User: Which surface of the probable Fe(2+)-trafficking protein from Pseudomonas syringae pv. syringae does this antibody Fv cover?

Target: MTRTVMCRKYKEELPGLERAPYPGAKGEDIFNHVSQKAWADWQKHQTLLINERRLNMMNAEDRKFLQTEMDKFLSGEEYAQAEGYVPPEK

Starting Fv: VH: QITLKESGPTLVKPTQTLTLTCTVSGFSLTSDDVHWIRQPPGKALEWLGVINYNGNTNYNAAFMSRLTITKDNSKNQVVLTMNNMDPVDTATYYCARSRHGDLYFDYWGQGTLVTVSS VL: DIQMTQSPSSLSASVGDRVTITCKASQDIDKYLAWYQQKPGKAPKLLIYDATNRATGVPDRFSGSGYGTDFTFTISSLQPEDIATYFCQQDWSIPLTFGQGTKLEIK

Structure prediction before any mutation:
Amino acid sequence: MTRTVMCRKYKEELPGLERAPYPGAKGEDIFNHVSQKAWADWQKHQTLLINERRLNMMNAEDRKFLQTEMDKFLSGEEYAQAEGYVPPEK
Amino acid sequence: QITLKESGPTLVKPTQTLTLTCTVSGFSLTSDDVHWIRQPPGKALEWLGVINYNGNTNYNAAFMSRLTITKDNSKNQVVLTMNNMDPVDTATYYCARSRHGDLYFDYWGQGTLVTVSS
Amino acid sequence: DIQMTQSPSSLSASVGDRVTITCKASQDIDKYLAWYQQKPGKAPKLLIYDATNRATGVPDRFSGSGYGTDFTFTISSLQPEDIATYFCQQDWSIPLTFGQGTKLEIK
């Protein structure tokens, strides 16, 4: 029996992750609202970004860039459905 | 359940090479990073280096001339080799995990005290 | 290298007290600061990452705040099991560096 979540990115019930990807509340949010498929798709995109931008994970600015891109990737369609204030872009 | 455990000699003579092994369980060495950190008695922790999920290494410049970190993914082992040991290298040595792309440590081994003396 | 200056070096407080520990970085490290608890004879345990995020299973009484160079770790109501040494760690850049620690004792 596979645990499912209402995936924030794809807007449907899909199989969820087996474990939270981060400790604490950040990981719980992803665990409860991001499907295994969406997470896998993000990981592919992350790899492309690292390669295209030649990112160094020992560099905090590069880690910050990837964190911002992850947030956009995982909530893009849900953000478009919100009928309210849109936060400023970085 | 994620665990890390350090093993190796507890007494080393000056100029000798220290070899410590970190055996991990509950996660794959192809998924996450393993760091080595030491704590001299009564002093702050010192980061020594990391071997990333993909096998890349980064070392603290203060130690890089005599420090090597390697791993065997199939044996779940990460090995620290440190040449030319000196009494000032006496410390408790830890291995610790970070998720790949992170540099904070969510799981630590119990540590092993290494004494360097004649 | 980024130096982490932690204060106080030791602290004695009563059960129920609010405890505050500070950590200062020698340069701007944004939010890239973690806090650890280390009990005698044990390995460190992660409490806080990214300055404010509690790790899994960490009680609400533990919190962190700060940005840039000045960071604060707070225990809102001290419990007997909180006797330990507490360390900050910057993860802005390698080499990763730690504060000297604050030894917390119960009166």

Model: It covers two patches, target P21 to G24 and target M58 to Q67. Nothing here rests on binding measurements; structures and outcomes alike are predictions. HC and LC mark the Fv's heavy and light chains, each numbered sequentially.

HC R99, LC Y49 and LC T56 meet the first patch. At the second, HC N58, HC L103 and LC I94 surround target M58, LC Y32 and LC W92 rest against target A60, and LC D30 forms a salt bridge with target K64.

User: What does HC R99V with LC I94L do?

Model: This variant is predicted to be slightly advantageous and becomes the running best. In CDR-H3, valine gives up arginine's packing and hydrogen bond with target P21 but stays against target Y22. In CDR-L3, leucine meets target M58 as isoleucine does. Elsewhere, HC G26 gains a backbone hydrogen bond to target R19 and HC Y104 reaches target P23, which may offset the loss.

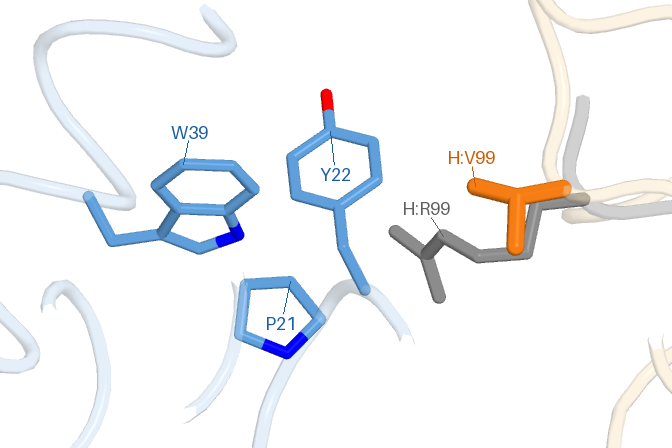
HC R99V beside target P21, Y22 and W39, with the old side chain gray, the new one orange and target residues blue. In every panel, a dashed line is a polar contact in that particular model; some don't hold up in repeat predictions, and the text doesn't count them.

User: And HC V50Y with LC Y49W/D50N?

Model: That is predicted to be very damaging, with no reliable placement of the Fv. In the running best, framework residue LC Y49 lies against target P23 and hydrogen-bonds to its backbone, LC D50 grazes target Q67, and HC V50 has no consistent contact. Losing the tyrosine hydroxyl may matter, but the swaps cannot be separated.

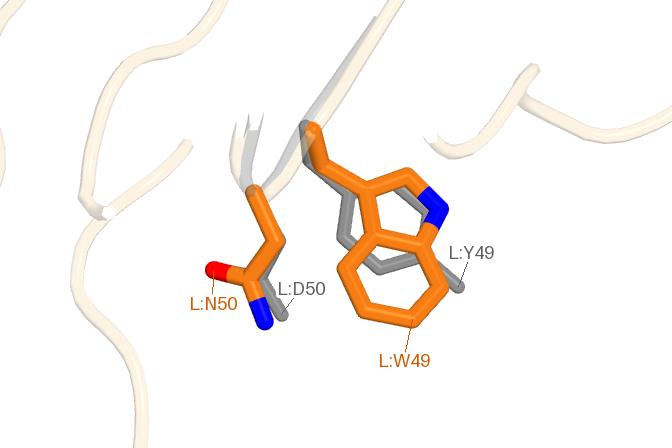
LC Y49W/D50N, with the old binder laid onto the new pose.

User: How about LC Y32F/W92L?

Model: The pair is predicted to be harmful. In CDR-L1, phenylalanine settles against target A60 and K64, which tyrosine only brushes. In CDR-L3, leucine keeps tryptophan's contact with target A60 and its backbone hydrogen bond to target R63. HC Y104 leaves target P23, but the contacts at the swapped positions do not explain the decline.

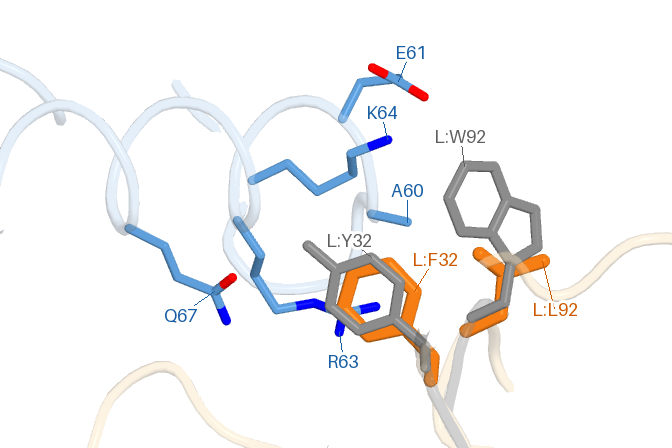
LC Y32F/W92L with target A60, E61, R63, K64 and Q67.

User: What happens with HC D33Y?

Model: It is predicted to be helpful and joins the running best. Aspartate in CDR-H1 hardly reaches target M58, whereas tyrosine presses against it. HC H100 also gains target M57, although LC K31 loses its hydrogen bond to target Q67. An aromatic ring probably suits these nonpolar methionines better than a carboxylate does.

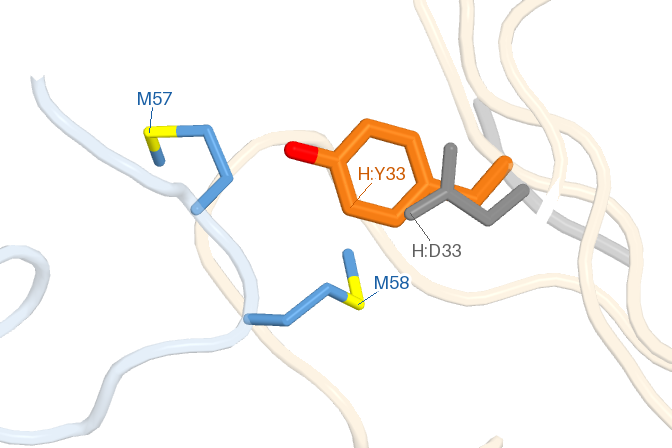
HC D33Y beside target M57 and M58.

User: What about HC Y33L/N52L with LC Y32D?

Model: This combination is predicted to be severely damaging, and the binding position becomes uncertain. It removes the ring against target M58, alters a CDR-H2 residue skimming that methionine, and puts a charge near target A60. Losing aromatic surface or burying a carboxylate could each be costly.

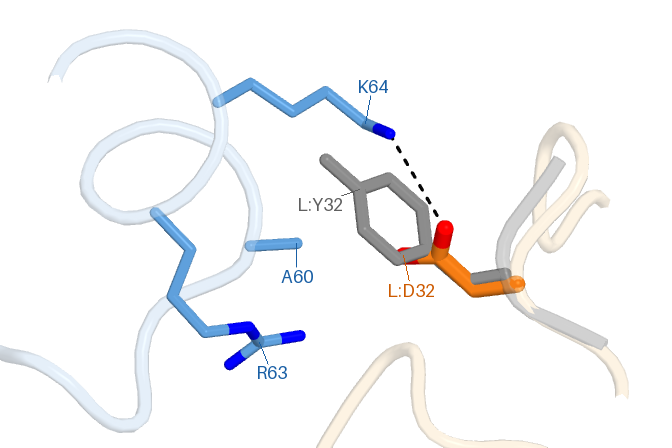
LC Y32D with target A60, R63 and K64.

User: And LC Y49E alone?

Model: The swap is predicted to be very harmful. Glutamate only grazes target P23, losing tyrosine's packing and hydrogen bond. The salt bridge to target K64 and the contact between HC Y33 and target M58 also go, and new hydrogen bonds to target A60 and Q67 do not compensate. The proline seems to favor a flat ring bearing a hydroxyl.

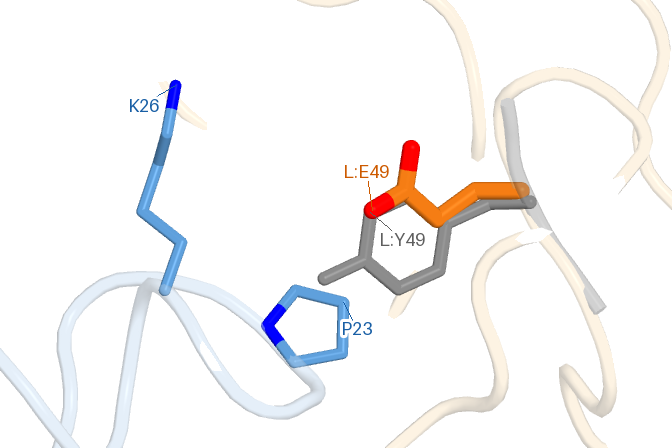
LC Y49E near target P23 and K26.

User: How does HC N58D/L103T fare?

Model: It is predicted to be highly damaging. Aspartate in CDR-H2 loosens asparagine's contact with target M58. Threonine in CDR-H3 still meets that methionine but trades leucine's packing against target R63 for a hydrogen bond. HC R97 also approaches the like-charged target R19. Added polarity around the methionine may be the problem.

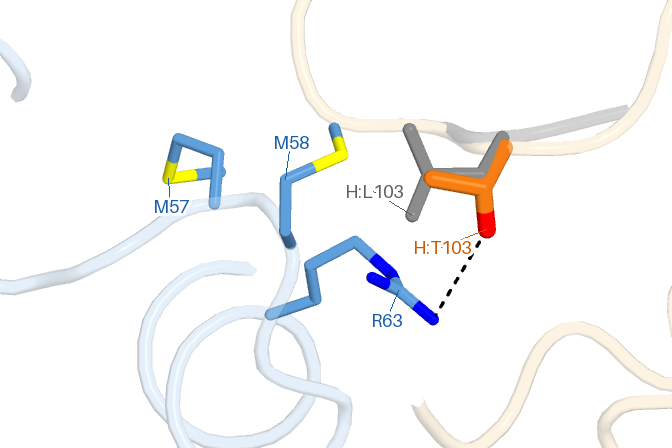
HC L103T with target M57, M58 and R63.

User: What of HC H100I with LC K31D/W92Y?

Model: Together they are predicted to be harmful. Isoleucine in CDR-H3 contacts target Q46 and I50, where histidine meets target M57. LC Y92 preserves tryptophan's contacts, and LC position 31 has no steady partner either way. HC N58 leaves target M58 and LC D30 loses its salt bridge, which may explain the cost.

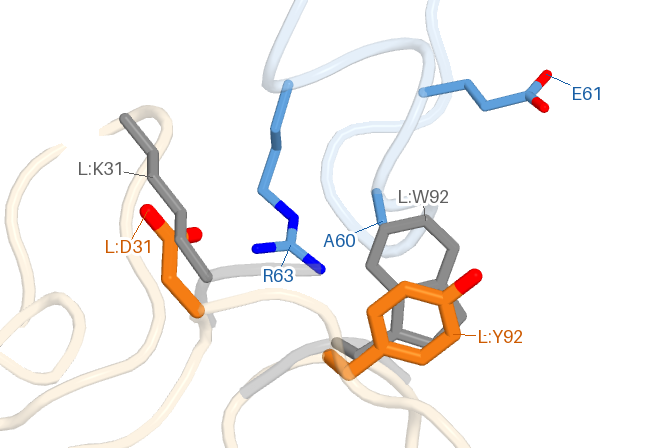
LC K31D/W92Y with target A60, E61 and R63.

User: And HC V99T with LC L94I?

Model: This variant is predicted to be tolerated, leaving the running best unchanged. Threonine keeps target Y22 and adds a hydrogen bond to the backbone of target P21, while isoleucine keeps target M58. The gain may be cancelled by HC H100 leaving target M57 and HC R97 nearing target R19.

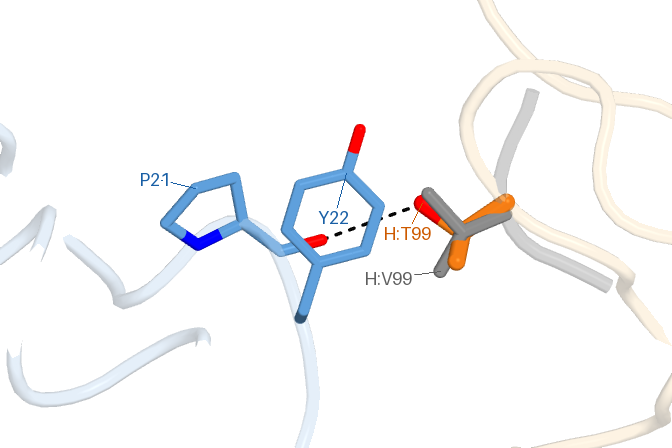
HC V99T beside target P21 and Y22.

User: What does HC N58W with LC D30E give?

Model: These swaps are predicted to be very damaging, and no dependable complex emerges. Both enlarge residues already in contact, the asparagine with target M58 and the aspartate with target K64. Crowding is plausible, though neither swap is isolated.

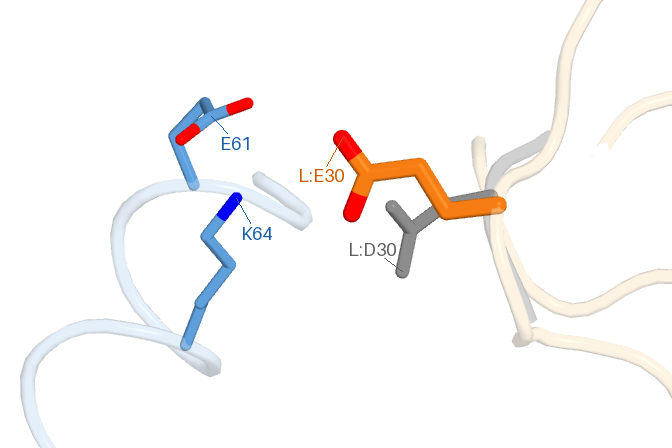
LC D30E near target E61 and K64.

User: How about HC N58D/V99D with LC L94I?

Model: That is predicted to be strongly harmful. HC D58 and LC I94 both retain target M58, but HC D99 only skims target P21 and Y22, losing valine's packing. A carboxylate probably suits those rings poorly, although HC N58D, shared with an earlier damaging variant, may contribute.

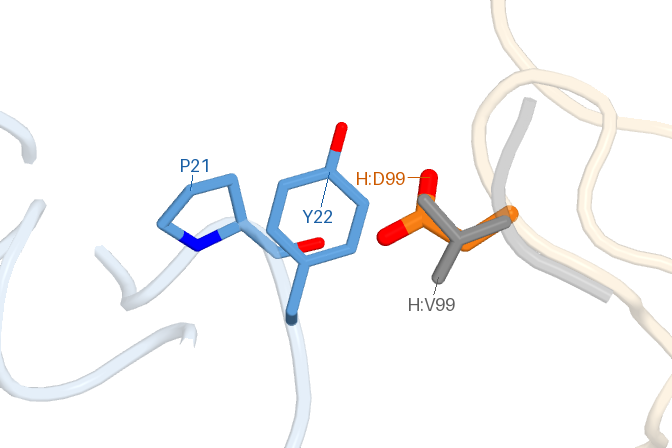
HC V99D beside target P21 and Y22.

User: And HC H100I with LC Y32F/L94I?

Model: The set is predicted to be harmless, with no net gain, and is not kept. HC I100 again exchanges target M57 for target Q46 and I50, LC F32 closes on target A60 and K64, and LC I94 holds target M58. HC D102 and LC K31 gain hydrogen bonds to target Q67, so added contacts need not mean improvement.

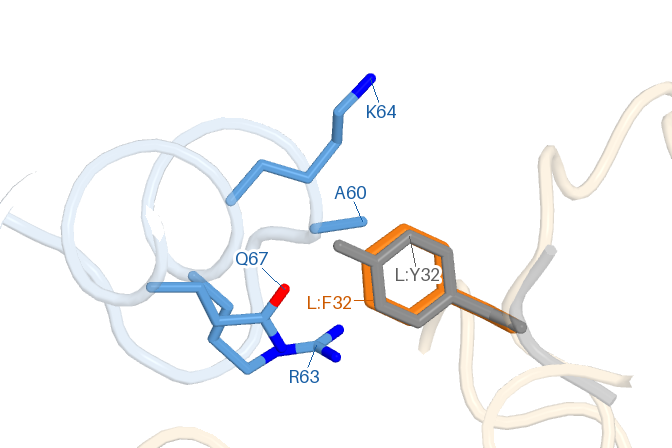
LC Y32F with target A60, R63, K64 and Q67.

User: What about HC V99L with LC Y32F/L94T?

Model: This variant is predicted to be advantageous and becomes the running best. Leucine keeps target Y22, threonine keeps target M58, and phenylalanine firms up tyrosine's faint contact with target A60. Yet HC Y33 leaves target M58 and HC Y104 leaves target P23. A better nonpolar fit is possible, but no single swap earns the credit.

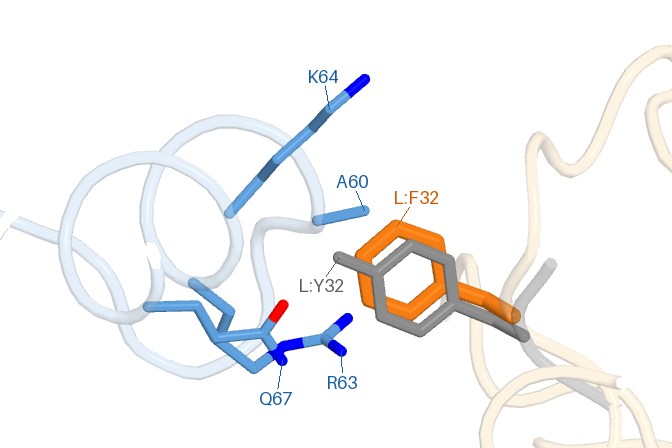
LC Y32F among target A60, R63, K64 and Q67.

User: How does HC V50L with LC R54Y do?

Model: It is predicted to be very harmful. In CDR-L2, tyrosine skims target P23 to A25 just as arginine does. In CDR-H2, valine now touches target M58, and leucine does too, but HC L103 and LC T94 lose that methionine and HC H100 loses target M57. The larger leucine may displace its neighbors.

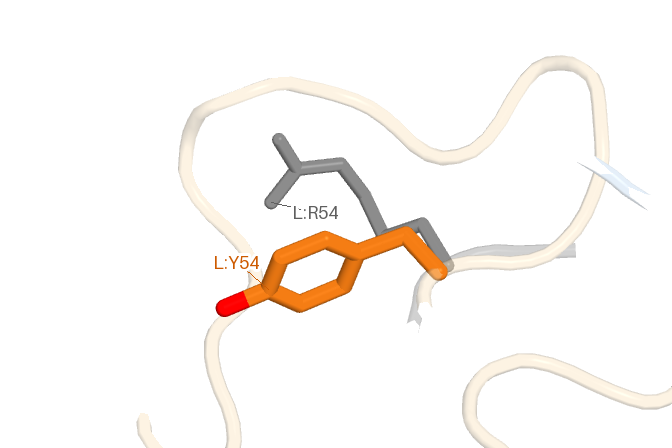
LC R54Y, with no target residue near enough to draw.

User: And HC L103Y?

Model: This single swap is predicted to be severely damaging. Leucine fits against target M58 and R63, whereas with tyrosine the Fv has no trustworthy placement. The space probably cannot take a long, rigid ring.

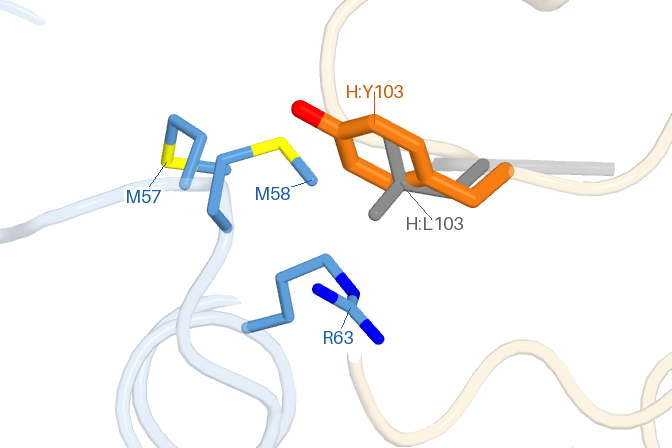
HC L103Y with target M57, M58 and R63.

User: What happens with HC L103D and LC W92Q?

Model: The pair is predicted to be highly harmful, leaving the binding mode unresolved. Polar groups replace both the leucine against target M58 and R63 and the tryptophan over target A60 and E61. Any attraction between aspartate and target R63 apparently cannot repay the lost nonpolar surface.

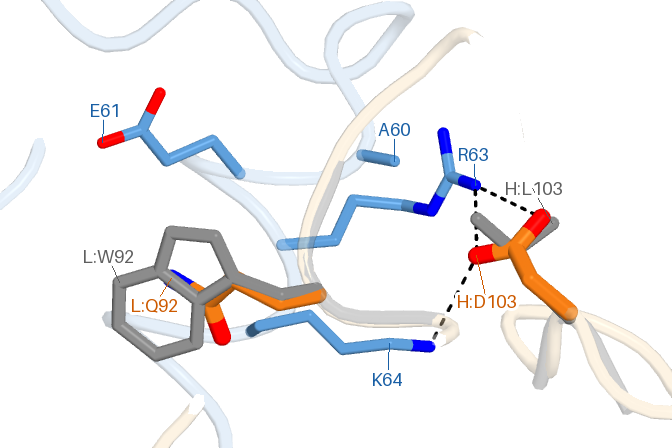
HC L103D and LC W92Q near target A60, E61, R63 and K64, with the old binder laid onto the new pose.

User: Which design is best overall, and what does this target want?

Model: The best carries HC D33Y/R99L and LC Y32F/I94T, which together are predicted to be highly advantageous over the start, with a confidently modelled interface.

Its sequence: VH: QITLKESGPTLVKPTQTLTLTCTVSGFSLTSDYVHWIRQPPGKALEWLGVINYNGNTNYNAAFMSRLTITKDNSKNQVVLTMNNMDPVDTATYYCARSLHGDLYFDYWGQGTLVTVSS VL: DIQMTQSPSSLSASVGDRVTITCKASQDIDKFLAWYQQKPGKAPKLLIYDATNRATGVPDRFSGSGYGTDFTFTISSLQPEDIATYFCQQDWSTPLTFGQGTKLEIK

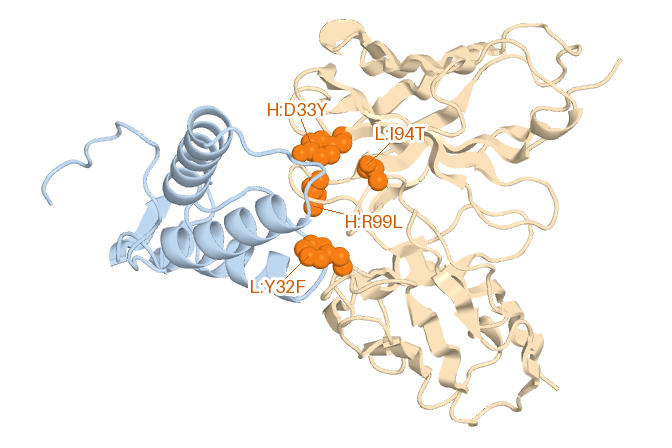
The whole final complex, with the target pale blue, the binder pale orange and changed side chains as orange spheres.

The predictions favor uncharged, modestly sized side chains around target M58: HC V50, N58 and L103, plus LC T94. They prefer tyrosine to aspartate at HC 33, although its direct packing does not persist. Target Y22 suits an uncharged partner such as HC L99, target P23 suits the ring and hydroxyl of LC Y49, and target A60 suits the aromatic LC F32 and W92. Polar links complete the interface, from LC D30, K31, T56 and D91 to target K64, Q67, G24 and R63 respectively.

The clearest things to avoid are glutamate at LC 49 and tyrosine at HC 103. Less directly, the combined swaps argue against extra bulk at HC 50 or 58 and carboxylates at HC 58, 99 or 103.